A lone methionine, in company with several tryptophans, marks the binding site on this target, a DUF192 domain-containing protein from a Verrucomicrobiota bacterium. The binder is a two-helix minibinder of 63 residues. All structures and outcomes here are computed predictions, and none comes from an assay.

Target: MISVFRKDGLPLVHNVEWGSGSWRRARGLIGAASLSTDHGLVLVPCRAIHTWFMRFSLDIIFFSHEGRVVRMAARVKPFRMVWGGWLAWGVMEMQSGWFPWAHLKEGDQLIFKSKEGKSC

Starting binder: DEEALEELEEALFDEMERVFHEALDRVLGRLGEPSEETKEAFLELIERAMEVFVRVSDELRRQ

Each round edits the parent sequence, the best binder so far, and is judged against it.

## Round 1

Problem: With aspartate in place of Glu10 and isoleucine in place of Met50, where does binding stand?

Solution: Ahead, as predicted, and both edits carry forward. Asp10 keeps the salt bridge to target Arg71. On the second helix, branched Ile50 retains target Trp23, His50 and Met81 but releases Ala48 and Ile49. Neither edit can be credited alone.

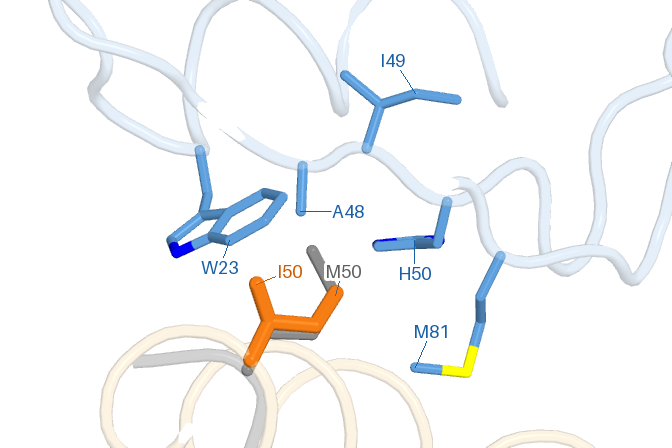
Isoleucine (orange) in place of Met50 (gray), with target Trp23, His50 and Met81 among the blue residues. These views use one predicted model apiece and draw its polar contacts as dashes; only those that persist from model to model count as bonds in the text.

## Round 2

Problem: With valine in place of Leu24 and leucine in place of Lys39, does binding drop?

Solution: Yes, predicted binding drops. Leu39 still meets target Phe53, but Val24 keeps only target Trp52 and loses Phe79, perhaps for lack of reach.

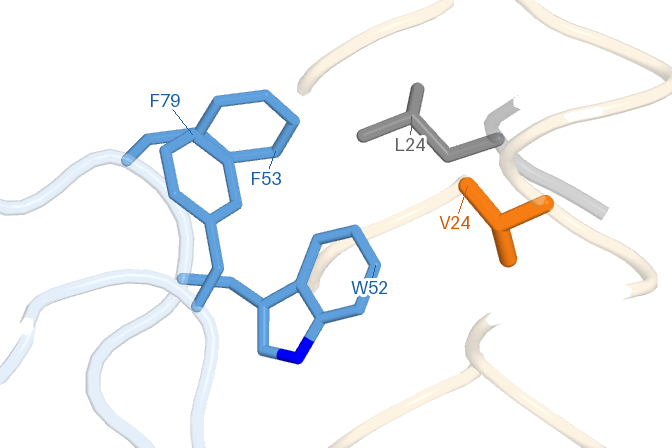
Valine in place of Leu24, with target Trp52, Phe53 and Phe79.

## Round 3

Problem: Tyrosine in place of Leu24: keep or toss?

Solution: Keep; predicted binding improves, and this becomes the parent sequence. Tyr24, on the first helix, adds target Phe53 to leucine's partners, Trp52 and Phe79. A broad ring probably suits this aromatic loop patch.

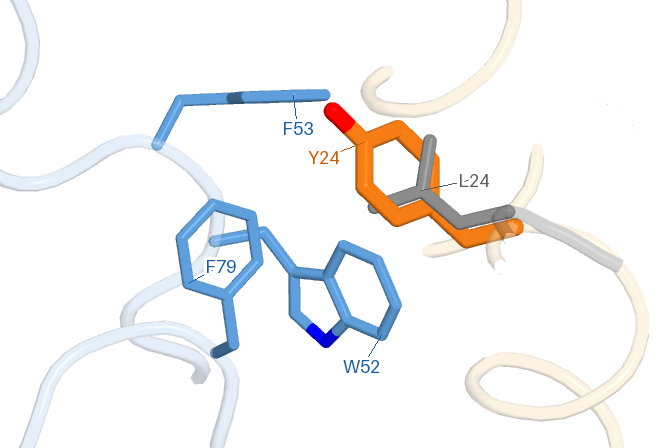
Tyrosine in place of Leu24, with target Trp52, Phe53 and Phe79.

## Round 4

Problem: Do alanine in place of Asp25 and aspartate in place of Glu47 improve binding?

Solution: No, computed binding is on a par. Position 25 has no steady contact either way. Asp47 keeps the salt bridge to target Arg27, trading contact with Trp23 for a hydrogen bond to His50.

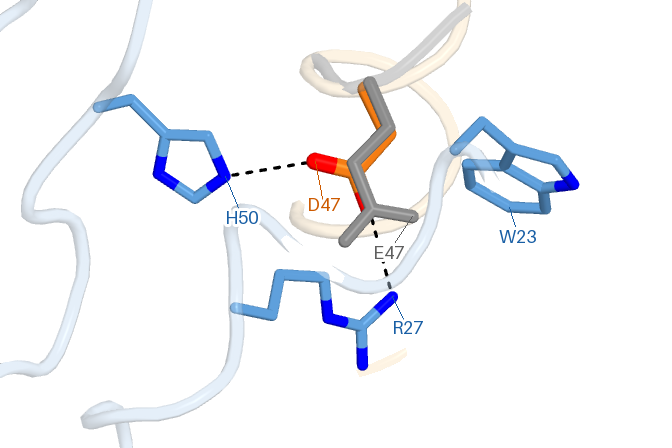
Aspartate in place of Glu47, with target Trp23, Arg27 and His50.

## Round 5

Problem: Where do tyrosine in place of Phe13 and isoleucine in place of His21 leave binding?

Solution: Far behind, in the prediction. Tyr13 keeps its neighbours and adds a hydrogen bond to target Ile49's backbone. Ile21 loses target Phe79, including the backbone hydrogen bond its nonpolar side chain cannot make. That may be the cost, though neither edit is isolated.

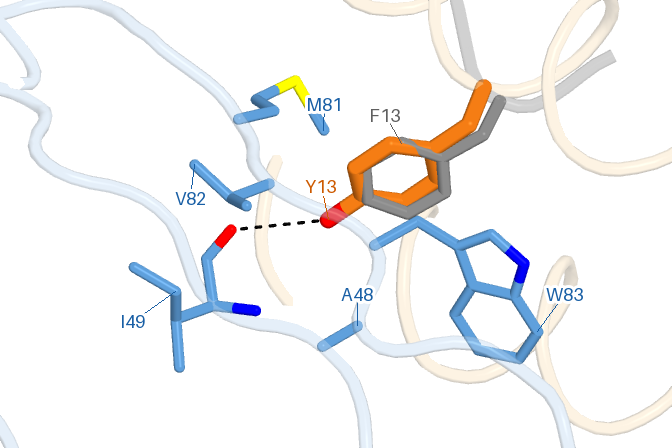
Tyrosine in place of Phe13, with target Ala48, Ile49, Met81, Val82 and Trp83.

## Round 6

Problem: Judge valine in place of Glu17 and isoleucine in place of Tyr24: does binding drop?

Solution: Yes, modelled binding drops sharply. Val17 still touches target Met81 but forfeits the hydrogen bond to its backbone and the salt bridge to Arg80. Ile24 retains only target Trp52. Both losses plausibly contribute.

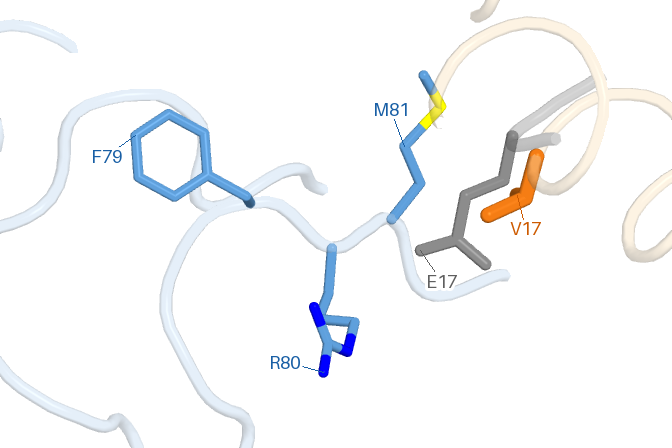
Valine in place of Glu17, with target Phe79, Arg80 and Met81.

## Round 7

Problem: Phenylalanine in place of Leu43 and proline in place of Ile50: keep or toss?

Solution: Toss; predicted binding worsens greatly. Phe43 exchanges target Arg27 for His50. Pro50 gives up target Trp23, His50 and Met81 for Ala48 alone, and proline probably distorts the second helix too.

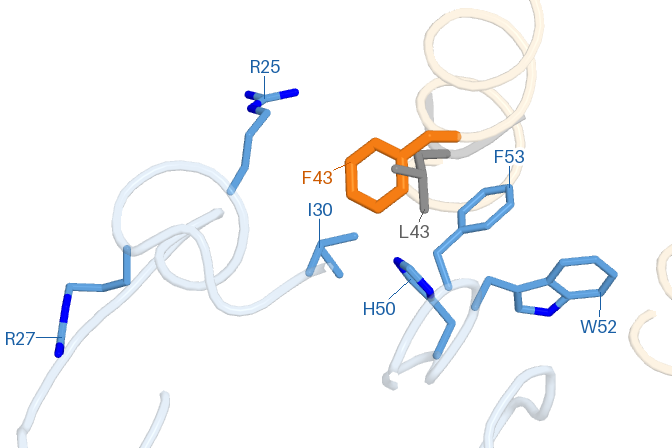
Phenylalanine in place of Leu43, with target Arg27, Ile30, His50 and Phe53.

## Round 8

Problem: Does lysine in place of Glu9 improve binding?

Solution: No, predicted binding declines. Glu9 rests against target Trp83, whereas Lys9 finds no steady partner. Binder Glu6 also loses its salt bridge to target Arg71, so positive charge may be unwelcome here.

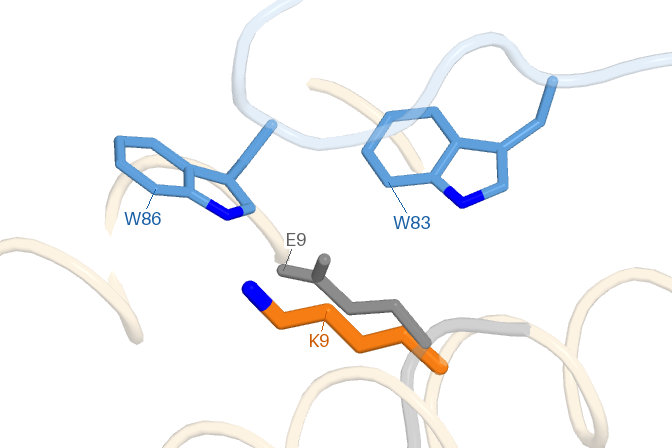
Lysine in place of Glu9, with target Trp83 and Trp86.

## Round 9

Problem: How does binding rank with leucine in place of both Phe13 and Asp58?

Solution: Level with the parent sequence, as computed. Leu13 loses target Ala48 but still covers the strand from Met81 to Trp83. Leu58 swaps a salt bridge to target Arg47 for nonpolar contact with Arg47 and Trp86.

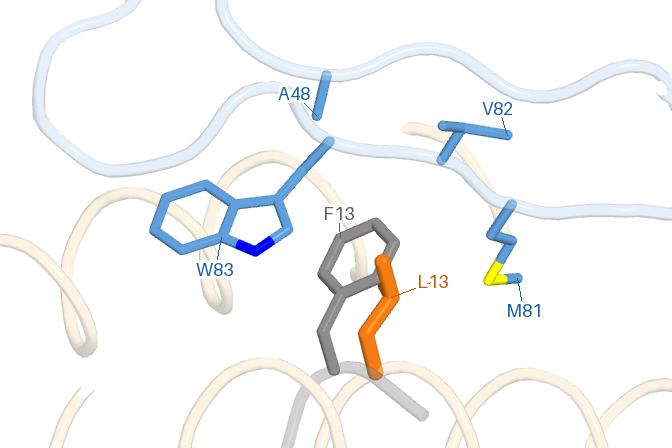
Leucine in place of Phe13, with target Ala48, Met81, Val82 and Trp83.

## Round 10

Problem: With leucine in place of Met16, does binding drop?

Solution: No, predicted binding holds steady. Leu16 settles against target Met81, which methionine only grazes, but the closer contact brings no evident benefit.

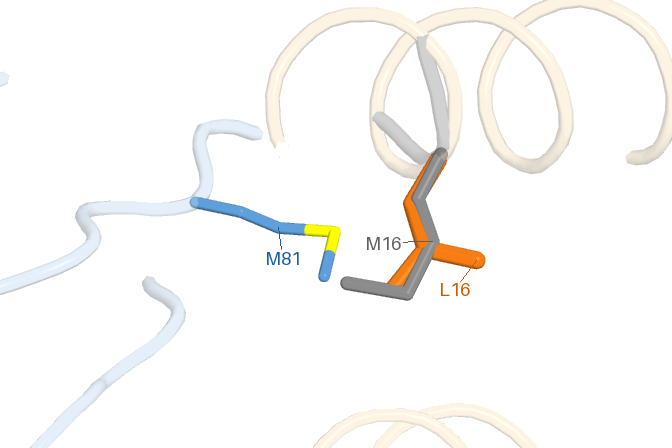
Leucine in place of Met16, with target Met81.

## Round 11

Problem: Tyrosine in place of Glu51 and methionine in place of Asp58: keep or toss?

Solution: Toss; predicted binding is far worse. In the parent sequence, Glu51 hydrogen-bonds to target Trp23 and Asp58 pairs with target Arg47. The variant cannot be placed reliably, so its contacts and the cause remain unknown.

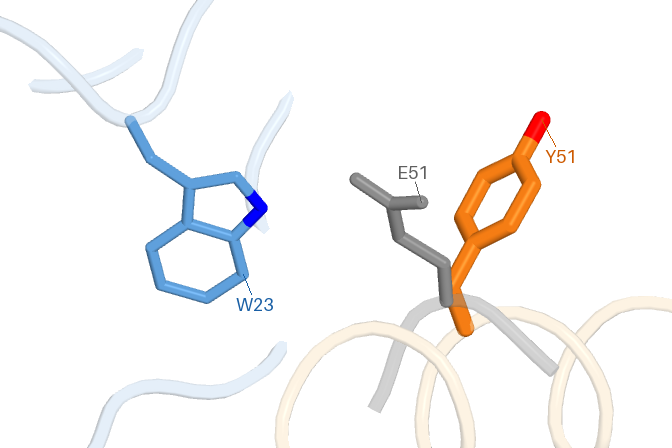
Tyrosine in place of Glu51, laid onto the earlier design's pose, with target Trp23.

## Round 12

Problem: Is binding improved by phenylalanine in place of Glu9 and lysine in place of Glu47?

Solution: No, modelled binding is comparable. Phe9 keeps target Trp83 and adds Trp86, while Lys47 keeps target Trp23 but loses the salt bridge to Arg27. Gain and loss may cancel.

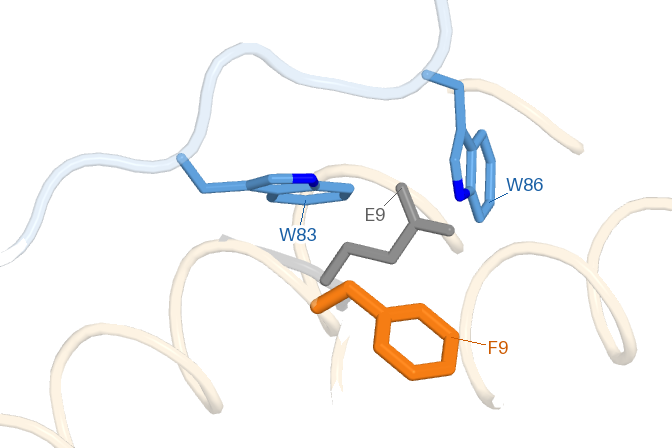
Phenylalanine in place of Glu9, with target Trp83 and Trp86.

## Round 13

Problem: Where does leucine in place of Glu40 put binding?

Solution: Level, by prediction. The salt bridge to target Arg27 gives way to a glancing contact. It seems dispensable, perhaps because binder Glu47 also pairs with that arginine.

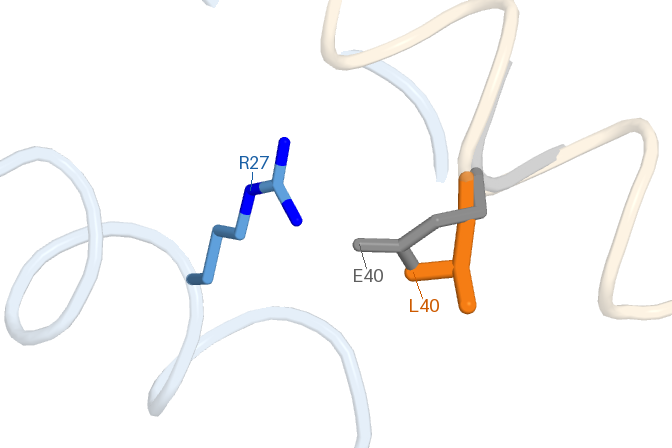
Leucine in place of Glu40, with target Arg27.

## Round 14

Problem: Judge arginine in place of both Glu40 and Ser57: does binding drop?

Solution: Yes, computed binding drops steeply. Arg40 loses the salt bridge to target Arg27, while Arg57 keeps target Trp83 and adds Trp86. Since Leu40 loses that bridge harmlessly, added positive charge or bulk is the likelier cause.

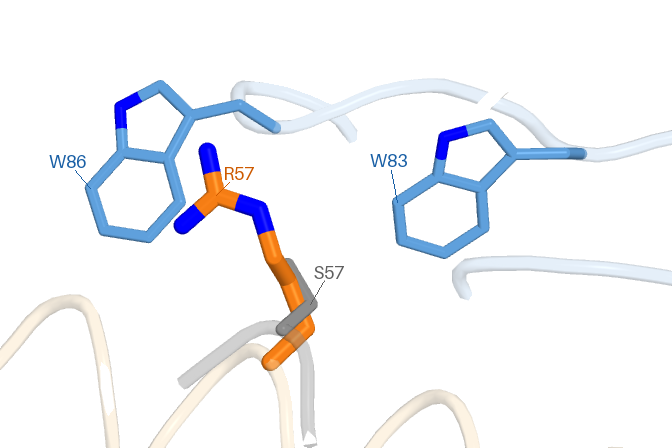
Arginine in place of Ser57, with target Trp83 and Trp86.

## Round 15

Problem: Aspartate in place of Glu9 and leucine in place of Glu17: keep or toss?

Solution: Toss; predicted binding is much poorer. The shorter Asp9 loses target Trp83. Leu17 touches target Met81 and Val82 but, like valine, cannot make glutamate's bonds to Arg80 and the Met81 backbone.

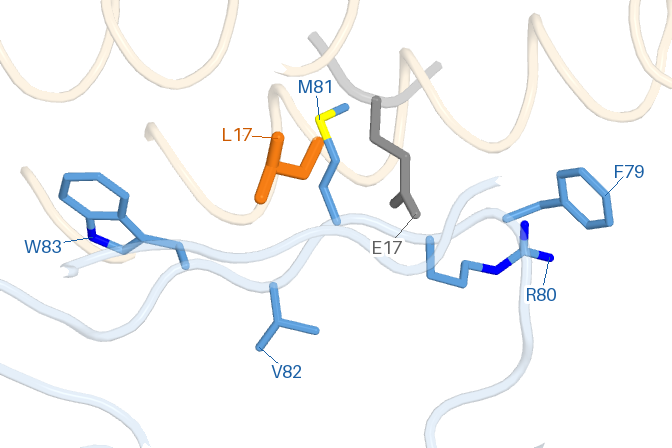
Leucine in place of Glu17, with target Arg80, Met81 and Val82.

## Round 16

Problem: Do glutamine in place of Glu2 and aspartate in place of Glu44 improve binding?

Solution: No, expected binding is about the same. Position 2 only brushes target Trp86 either way. Asp44 gains a salt bridge to target Arg27, which already has acidic partners and may need no more.

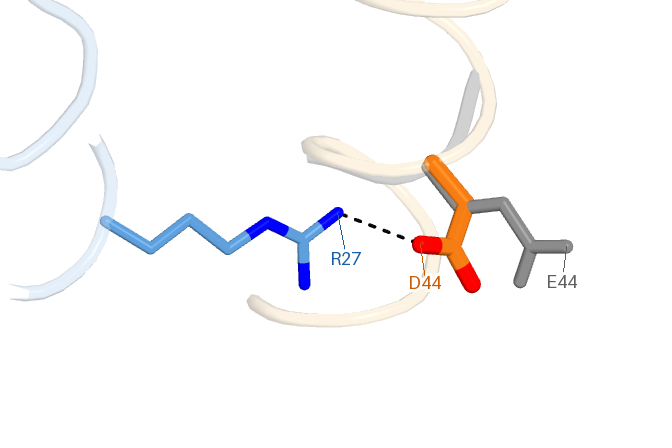
Aspartate in place of Glu44, with target Arg27.

## Round 17

Problem: With valine in place of Phe20 and isoleucine in place of Leu43, where does binding stand?

Solution: Ahead, as modelled, and both edits carry forward. Val20 keeps target Trp52 and adds Met81. Ile43 keeps target Ile30 and Phe53 but leaves Arg27, and binder Tyr24 loses target Phe79. Compact side chains may seat the helices better, though the contacts do not clearly explain the gain.

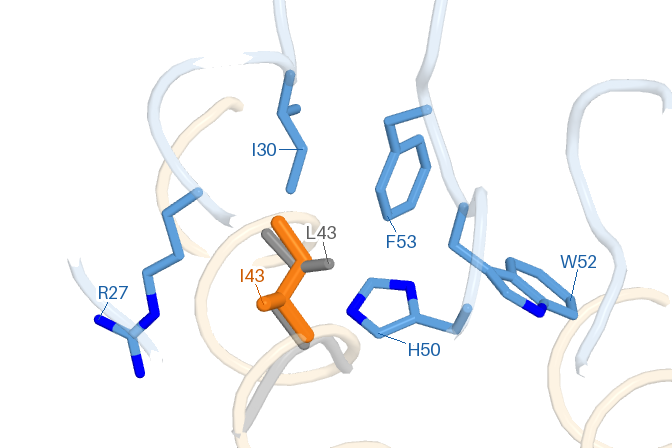
Isoleucine in place of Leu43, with target Arg27, Ile30 and Phe53.

## Round 18

Problem: With arginine in place of Glu7 and aspartate in place of Val54, does binding drop?

Solution: No, predicted binding is unchanged. Position 7 stays clear of the target. Asp54 replaces valine's nonpolar contact with target Arg47 by a salt bridge and a backbone hydrogen bond, apparently an even trade.

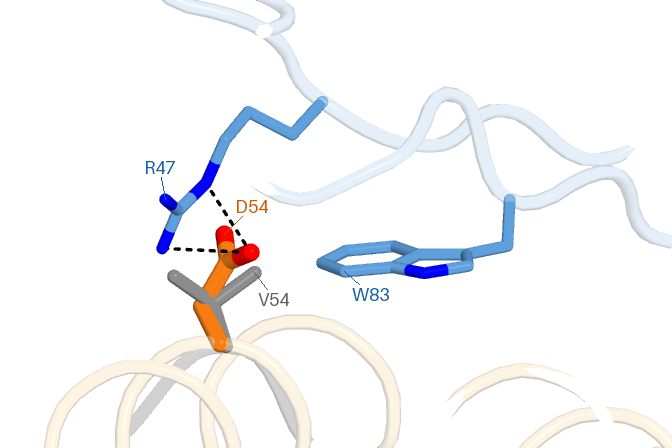
Aspartate in place of Val54, with target Arg47 and Trp83.

## What the target wants

The best design comes from round 17 and carries Asp10, Val20, Tyr24, Ile43 and Ile50. It is predicted to bind far better than the starting binder, with a confidently modelled interface.

Final binder: DEEALEELEDALFDEMERVVHEAYDRVLGRLGEPSEETKEAFIELIERAIEVFVRVSDELRRQ

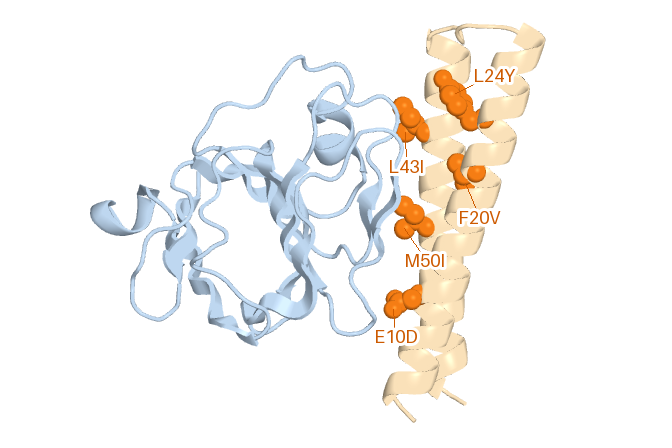
The final complex, with the target pale blue, the binder pale orange and changed side chains as orange spheres.

The predictions favor a nonpolar core: phenylalanine or perhaps leucine at binder position 13 over the target's Met81 to Trp83 strand, and a large aromatic at 24 against target Trp52 and Phe53. Branched side chains at 20, 43 and 50 complete it, though each arrives in a paired edit.

Around that core, they favor keeping binder Glu17 and His21, which hydrogen-bond to the target's backbone, and a side chain at 9 that reaches target Trp83. Acidic residues suit target Arg27, Arg47, Arg71 and Arg80, although extra salt bridges bring no clear gain.

The predictions argue against lysine at binder position 9 and arginines at 40 and 57 together. Less certainly, because the edits come in pairs, they also disfavor nonpolar residues at 17 or 21, valine or isoleucine at 24, proline at 50, and Tyr51 combined with Met58.